Scientist: The target is a bacterial ChsH2 C-terminal OB-fold domain-containing protein.

Target sequence: MPPEVLSAPLIVEFPFTRSTGPVLGAFLTGLRERVVLGARGSDGRVLCPPAEYDPVTAEELTELVPLGRLGTVTTWAWNERPRPYQPLDTPFAWVLVRLDGADTALLHALDAPRHAVHTGLRVAIRWAEERSGAITDIACFEPAPDTAEGPAV

Starting binder: GALIVTVTVRDGDVDVTVSDDDDDDDDDFTVRVTVTRTEDGALFIIIEIEDADGDEYELVIFIAPDGTVSIQVYASDGSLLLVEQLRQ

Modelled complex:
């Protein structure tokens, strides 16, 4: 089987300290309040996690869209030996989750047994009890129950 | 300043280089790379970086079969330094 290659080197640049613009800052502040925000681009797509700038026009994104806590696993990888600062301390799946209403996927941990994990799995956010405006305000994802959307009483 | 991490993937081999952006080569980095290919053909890369001062960073990179790249970067204090998604 032919091996896969990247078409060009992947270059990742990040500051030594936290560097958040107003859009990512709003996204993270929203997580503290259990609100997940996406950003709508000029092509109508909703980015979550949001970008500071529209990938089409390079203009600052300004339309923030609240999303729910439910989503769908699009890709996953099993992590048999979690390291200390990772989201979970028992074996888990790294997942890409497309939240309902989003057109991109959010990377996080899924707390589920290996045999339950597959592309298409419906999942829900498990919020951290203590939240500070960080991605760790999402503790992890978990499989959504059959009746995940409960009505108000 | 900023860290610059370059990832090259060729024939299943992953090569990673780390530098900072101010052309000063005083600082050396210790880099550990863990690569996992998922059953559905995605590439999952964990890059652990320690600078000369002992500060640590973890990059989690997920390259989906459709070419979508998802990146999260953590500092040793648990803060999130970067969240990015792009298409290769």
């Amino acid at each position: 089987m032919p091996p896969e290659v990247l078409s060009a080197p992947l270059i990742v640049e990040f500051p030594f300290t936290r560097s958040t613009g107003p859009v990512l800052g709003a996204f993270l502040t929203g997580l503290r309040e259990r609100v997940v925000l996406g950003a709508r681009g000029s092509d109508g797509r909703v980015l979550c996690p949001p970008a500071e700038y529209d990938p089409v026009t390079a203009e600052e994104l300004t339309e923030l869209v609240p999303l729910g806590r439910l989503g769908t696993v699009t890709t996953w990888a099993w992590n048999e030996r979690p390291r200390p600062y990772q989201p979970l301390d028992t074996p888990f799946a790294w997942v890409l989750v497309r939240l309902d209403g989003a057109d991109t996927a959010l990377l996080h941990a899924l707390d589920a047994p290996r045999h339950a994990v597959h592309t298409g799995l419906r999942v829900a956010i498990r919020w951290a009890e203590e939240r500070s405006g960080a991605i760790t305000d999402i503790a992890c994802f978990e499989p959504a129950p059959d009746t995940a959307e409960g009505p108000a009483v | 300043g900023a860290l610059i991490v370059t990832v090259t993937v060729r024939d299943g081999d992953v090569d990673v280089t780390v530098s900072d952006d101010d052309d000063d080569d005083d600082d050396d980095f210790t880099v550990r790379v863990t690569v996992t290919r998922t059953e559905d053909g995605a590439l999952f890369i964990i890059i652990e970086i320690e600078d000369a001062d002992g500060d640590e960073y973890e990059l989690v990179i997920f390259i989906a079969p459709d070419g979508t790249v998802s990146i999260q970067v953590y500092a040793s204090d648990g803060s999130l330094l970067l969240v990015e998604q792009l298409r290769q």

Colleague: Every structure and binding effect here is computed, a judgment from modelling rather than a measurement.

Scientist: What happens with glutamine in place of Ile46 and aspartate in place of Ser79 in the binder?

Colleague: The modelled interface improves greatly. Ile46 only brushes the target's Trp94, while glutamine also reaches its Asn79 and Gln86, plausibly suiting that polar edge. Binder position 79, previously without a steady contact, gains a backbone hydrogen bond to target Arg18. The binder also shifts, so neither mutation can take sole credit. This mutant becomes the parent sequence.

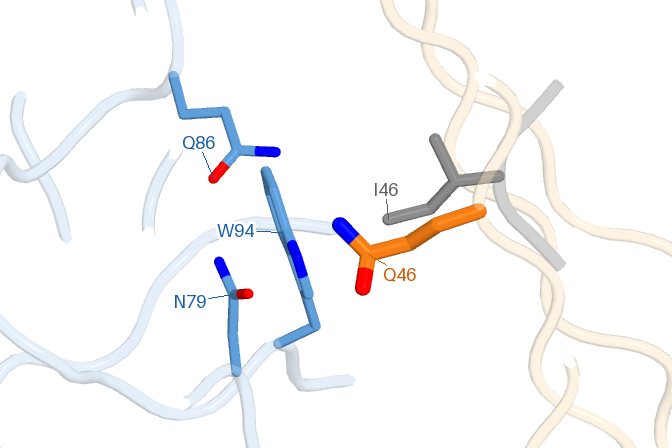
Glutamine in place of Ile46 near target Asn79, Gln86 and Trp94, with the old side chain gray, the new orange and the target blue. Throughout, dashed lines are the polar contacts of just the one model drawn; the discussion ignores those that don't recur across predictions.

Scientist: And phenylalanine in place of Tyr74, with tryptophan in place of Ser76?

Colleague: Predicted affinity decreases sharply. Tyr74 rests against the target's Pro87 and Trp94, whereas phenylalanine only grazes its Trp94 and Leu107. Tryptophan keeps serine's contact with target Tyr85. The missing hydroxyl or the added bulk could be responsible.

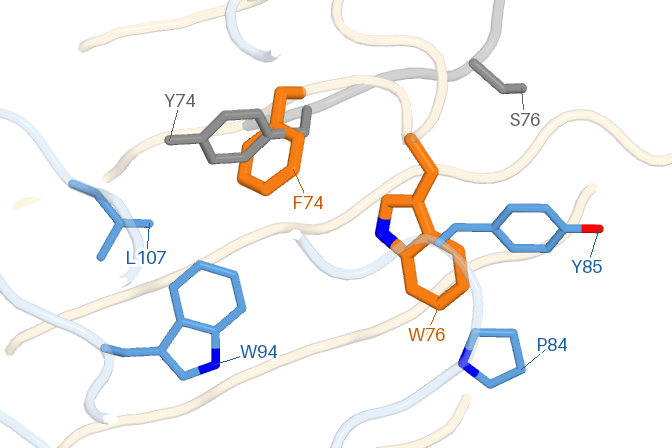
Phenylalanine in place of Tyr74 and tryptophan in place of Ser76, with target Pro84, Tyr85, Trp94 and Leu107.

Scientist: What about alanine in place of Ser76 and tyrosine in place of Leu86?

Colleague: The predicted effect is negative. Alanine still meets target Tyr85, and tyrosine adds a contact with target Leu10. However, the binder moves, its Val60 leaving the target's Trp94 and its Phe62 leaving Trp76 and Ala77. Those losses may outweigh the gain.

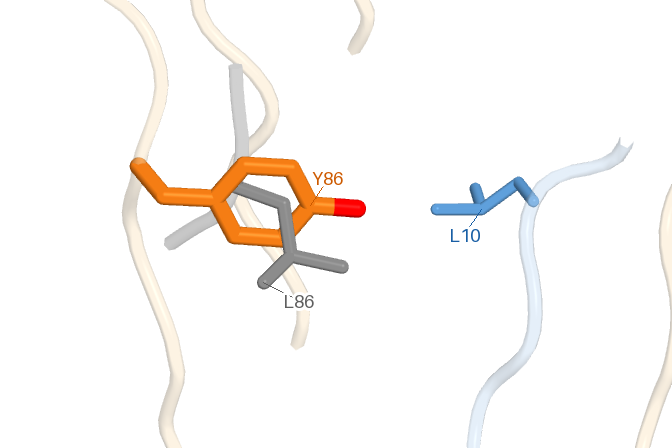
Tyrosine in place of Leu86, beside target Leu10.

Scientist: Suppose we put valine in place of Arg10 and asparagine in place of Glu58?

Colleague: The modelled interface deteriorates. Valine forms a backbone hydrogen bond with target Glu4, and asparagine lies against target Tyr85. But both mutations remove a charge near an opposite one on the target, Glu4 and Arg83 respectively. Binder Tyr74 also loses its hold on target Pro87 and Trp94.

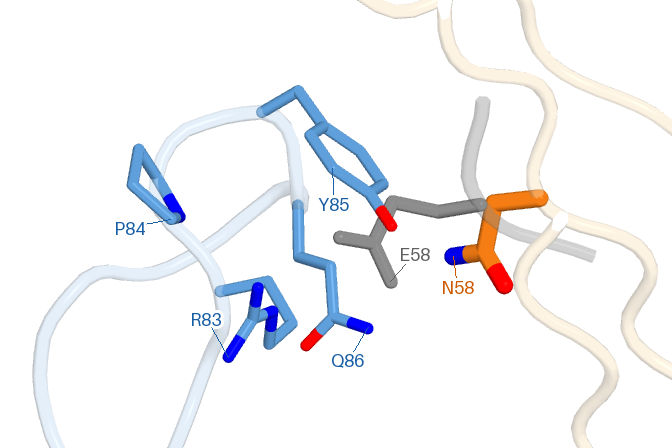
Asparagine in place of Glu58, with target Arg83, Pro84, Tyr85 and Gln86.

Scientist: How about aspartate in place of Ala2, isoleucine in place of Leu59, alanine in place of Val60 and threonine in place of Leu81?

Colleague: Predicted affinity decreases. Aspartate remains peripheral, and isoleucine preserves the contact with target Phe14. Alanine largely gives up valine's packing against target Trp94 and Leu107, and threonine loses leucine's against target Phe16 and Arg18. Shrinking those hydrophobic side chains is a likely cost.

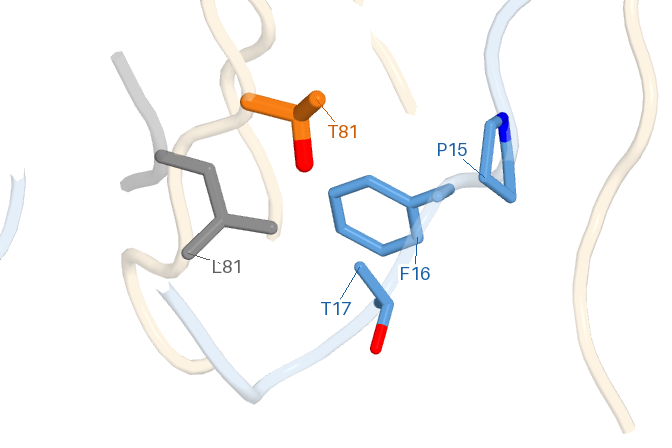
Threonine in place of Leu81, near target Pro15, Phe16 and Thr17.

Scientist: And aspartate in place of Thr8, with isoleucine in place of Leu86?

Colleague: This has a negative predicted effect. Aspartate sits closer against target Pro9, and isoleucine just reaches target Leu10. Yet the binder shifts, and its Tyr74 again separates from target Pro87 and Trp94, which may matter more.

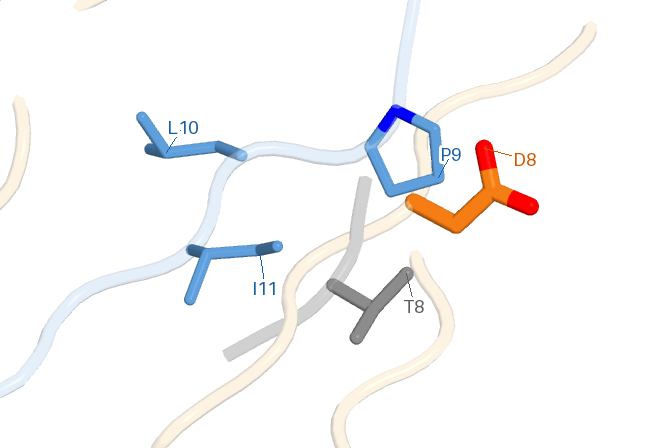
Aspartate in place of Thr8, beside target Pro9, Leu10 and Ile11.

Scientist: What comes of methionine in place of Leu3, isoleucine in place of Val7, aspartate in place of Glu48 and arginine in place of Gly78?

Colleague: Predicted affinity increases. Binder positions 3 and 7 go from faint contact to packing and backbone hydrogen bonding with target Phe14 and Leu10, respectively. Aspartate loses glutamate's salt bridge to target Arg83, and arginine merely skims target Tyr85 and Gln86. Firmer pairing along the binder's first strand probably explains the gain. All four mutations enter the parent sequence.

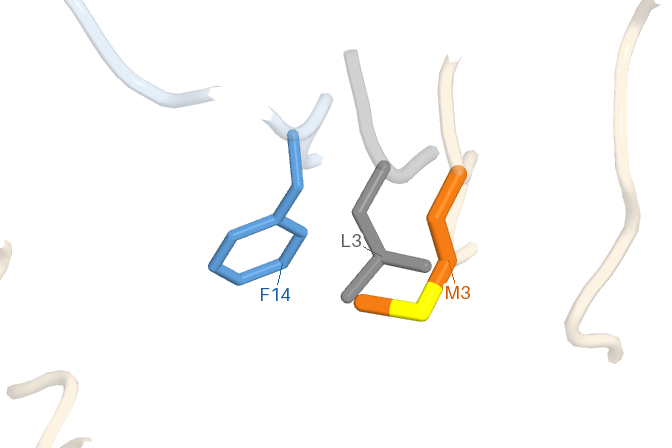
Methionine in place of Leu3, beside target Phe14.

Scientist: What about lysine in place of Arg10 and aspartate in place of Gly67?

Colleague: The predicted effect is neutral. Lysine keeps a positive charge loosely near target Glu4, and aspartate drops glycine's faint contact with target Leu6. Both positions seem marginal, and the parent sequence stays.

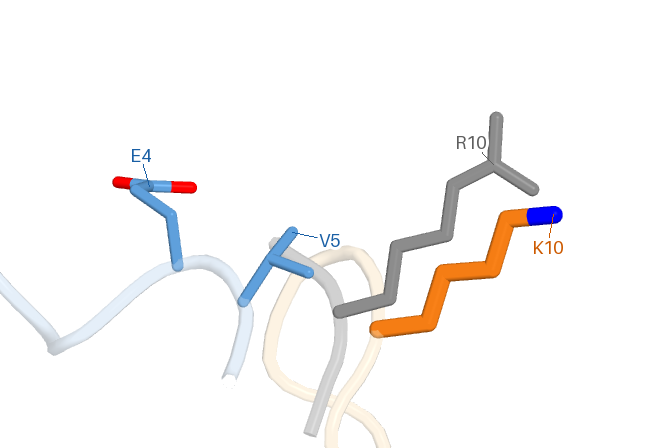
Lysine in place of Arg10, near target Glu4 and Val5.

Scientist: And glutamine in place of both Asp40 and Ala42?

Colleague: Predicted affinity holds steady. Binder position 40 trades a hydrogen bond to target Thr75 for one to Thr119, and both glutamines lie against Thr75. That looks like an even exchange, and it is not kept.

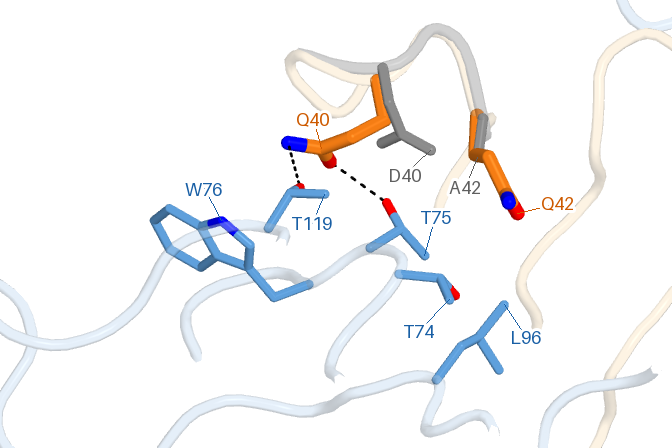
Glutamine in place of Asp40 and Ala42, with target Thr74, Thr75, Trp76, Leu96 and Thr119.

Scientist: How does arginine fare in place of both Val60 and Ile61?

Colleague: The modelled interface deteriorates severely. Arg60 retains valine's contact with target Trp94 but loses Leu107, while Arg61, like isoleucine, only grazes target Leu10. The binder shifts, and its Met3 loses backbone pairing with target Phe14. Long, charged side chains probably suit these hydrophobic surroundings poorly.

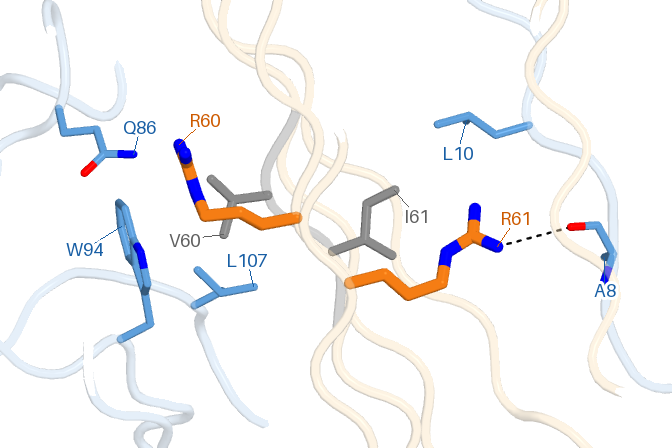
Arginine in place of Val60 and Ile61, with target Ala8, Leu10, Gln86, Trp94 and Leu107.

Scientist: What of phenylalanine in place of Val69 and valine in place of Ser76?

Colleague: The predicted effect is strongly negative. Phenylalanine makes fuller contact with target Leu10, but binder position 76 lets go of target Tyr85. Branched valine may strain that loop, or the ring may crowd its neighbours; the contacts alone don't explain so large a drop.

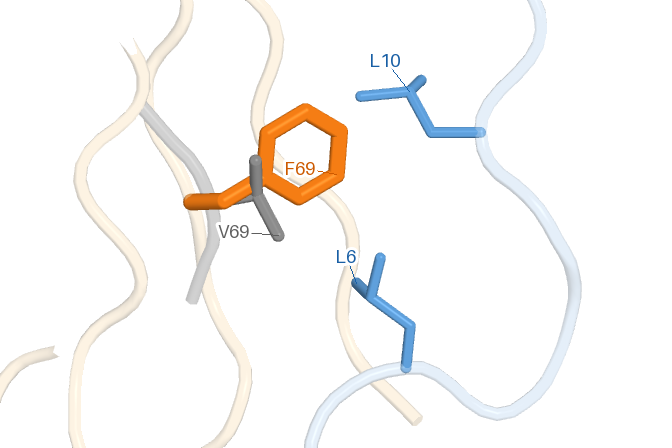
Phenylalanine in place of Val69, near target Leu6 and Leu10.

Scientist: And isoleucine in place of Val9, with asparagine in place of Gln85?

Colleague: The modelled interface fares about the same. Isoleucine loses valine's packing on target Leu6. The shorter asparagine loses glutamine's hydrogen bond to the backbone of target Ala105 and only brushes Pro49. These contacts appear dispensable, though the parent sequence stays.

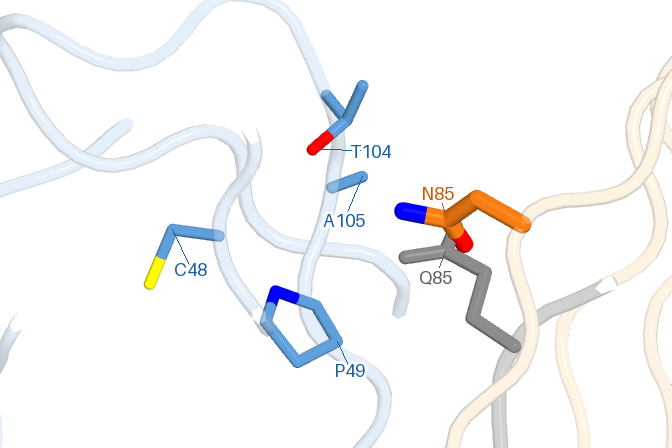
Asparagine in place of Gln85, with target Cys48, Pro49, Thr104 and Ala105.

Scientist: What happens with serine in place of Gly12 and isoleucine in place of Leu80?

Colleague: Predicted affinity barely moves, so neither is kept. Binder position 12 has no steady contact either way, and isoleucine's closer fit against target Phe16 brings no evident benefit.

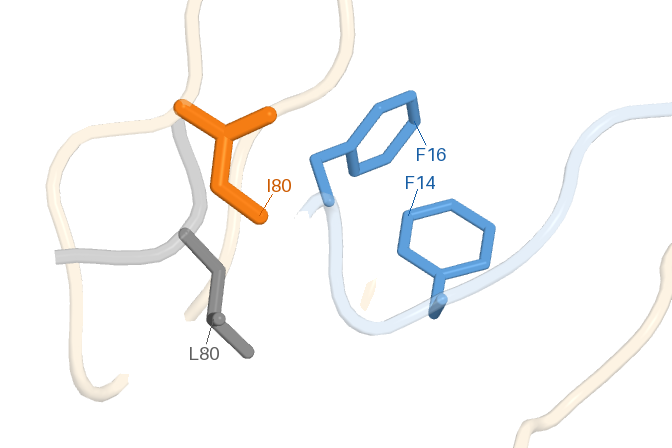
Isoleucine in place of Leu80, near target Phe14 and Phe16.

Scientist: How about alanine in place of Val5 and tryptophan in place of Tyr74?

Colleague: The net predicted effect is neutral. Alanine keeps the backbone bond to target Val12 but loses contact with Phe14. Tryptophan retains tyrosine's contacts with target Tyr85, Pro87 and Trp94, drops Gln86, and reaches His108, Ile135 and Thr136. Gains and losses may cancel, and the parent sequence stands.

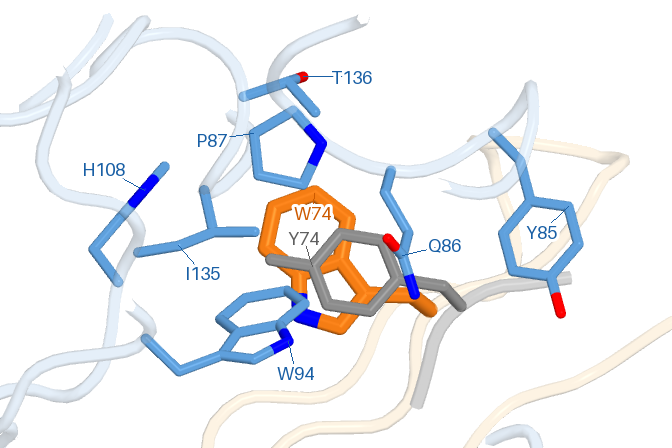
Tryptophan in place of Tyr74, among target Tyr85, Gln86, Pro87, Trp94, His108, Ile135 and Thr136.

Scientist: And glutamate in place of Thr34, with leucine in place of Phe44?

Colleague: The modelled interface improves. Threonine has no steady partner, whereas glutamate forms salt bridges with target Arg81 and Arg83. Leucine covers target Ala77 and Trp94 as phenylalanine does, and binder Gln46 gains hydrogen bonds to target Asn79 and Gln86. Charge pairing is an appealing explanation, though neither mutation appears alone. This becomes the parent sequence.

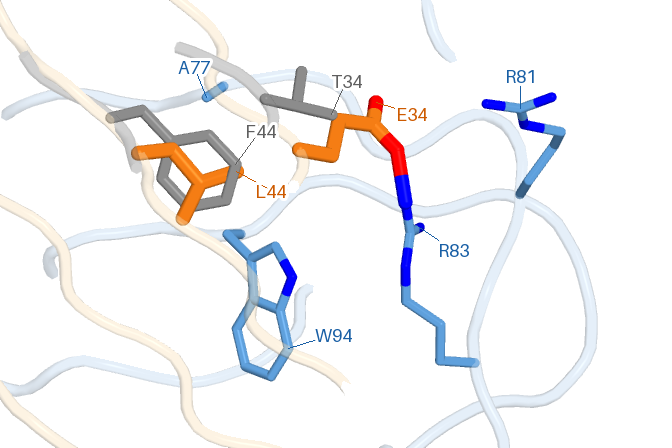
Leucine in place of Phe44 and glutamate in place of Thr34, with target Ala77, Arg81, Arg83 and Trp94.

Scientist: What about glutamine in place of Glu34, asparagine in place of Arg37, phenylalanine in place of Ala42 and lysine in place of Leu59?

Colleague: Predicted affinity decreases steeply. Glutamine forfeits the salt bridges to target Arg81 and Arg83, and lysine brings a charge against target Val12, Phe14 and Phe16. Either could be costly. Binder position 37 stays out of contact, and phenylalanine's new packing on target Thr75 and Leu96 doesn't rescue the mutant.

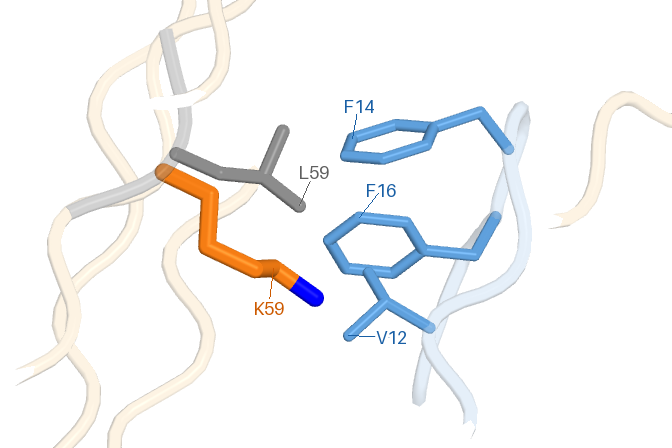
Lysine in place of Leu59, beside target Val12, Phe14 and Phe16.

Scientist: And phenylalanine in place of Thr8, with alanine in place of Ser76?

Colleague: Predicted affinity is essentially unchanged, and the parent sequence stays. Phenylalanine lies more fully against target Pro9, and alanine maintains the contact with target Tyr85. Alanine thus seems tolerable here, hinting that its earlier partner, tyrosine in place of Leu86, accounts for that mutant's decline.

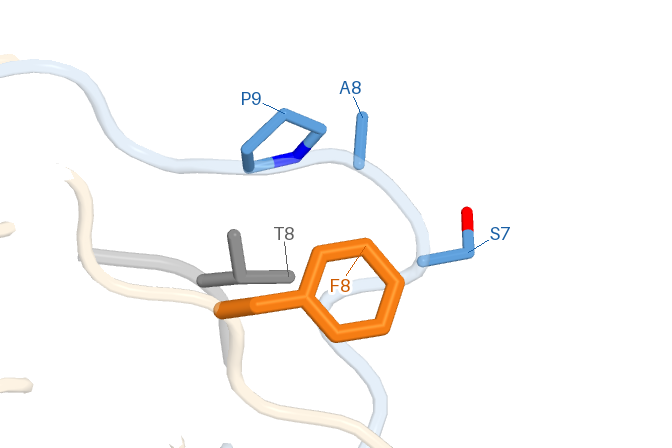
Phenylalanine in place of Thr8, near target Ser7, Ala8 and Pro9.

Scientist: What about tyrosine in place of Ser70 and lysine in place of Leu80?

Colleague: The predicted effect is neutral. Tyrosine extends serine's contact with target Leu107 to Leu96 and Ala105, while binder position 80 has no steady partner before or after. Neither mutation is kept.

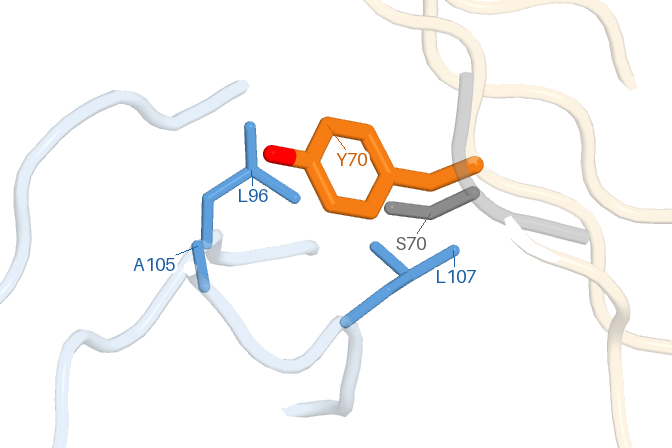
Tyrosine in place of Ser70, with target Leu96, Ala105 and Leu107.

Scientist: Which design comes out best overall?

Colleague: The current parent sequence, with Met3, Ile7, Glu34, Leu44, Gln46, Asp48, Arg78 and Asp79. Its modelled interface is confident and far better than the starting one.

Best binder: GAMIVTITVRDGDVDVTVSDDDDDDDDDFTVRVEVTRTEDGALLIQIDIEDADGDEYELVIFIAPDGTVSIQVYASDRDLLLVEQLRQ

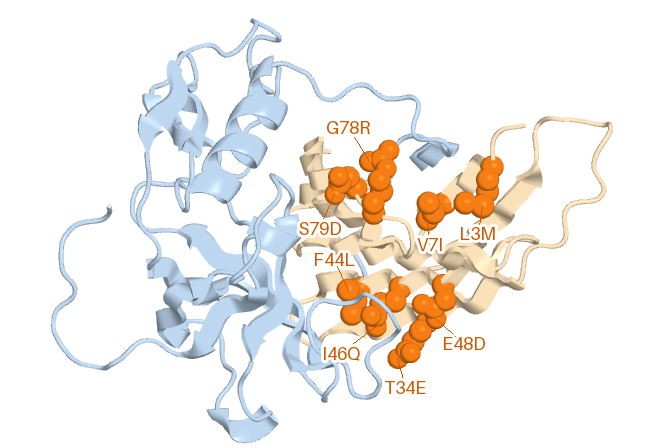
The whole final complex, with the target pale blue, the binder pale orange and side chains that differ from the start as orange spheres.

Scientist: So what does this target want from a binder?

Colleague: The predictions favor a strand whose positions 3, 5 and 7 pair with the backbone of target Phe14, Val12 and Leu10, backed by hydrophobic residues at binder positions 59 and 61. The target patch around Ala77, Trp94 and Leu107 suits the binder's nonpolar Leu44, Val60 and Phe62. Beside it, tyrosine or possibly tryptophan at binder position 74 covers target Pro87 and Trp94, with a small residue at 76 against target Tyr85.

At the polar rim, they favor acidic residues at binder positions 34, 48 and 58 near the target's Arg81 and Arg83, and glutamine at 46 for hydrogen bonding. They argue against charges at binder positions 59 to 61, shrinking Val60 or Leu81, and bulky or branched residues at 76, although each lesson comes from combined mutations. Extra peripheral contacts seldom raise predicted affinity.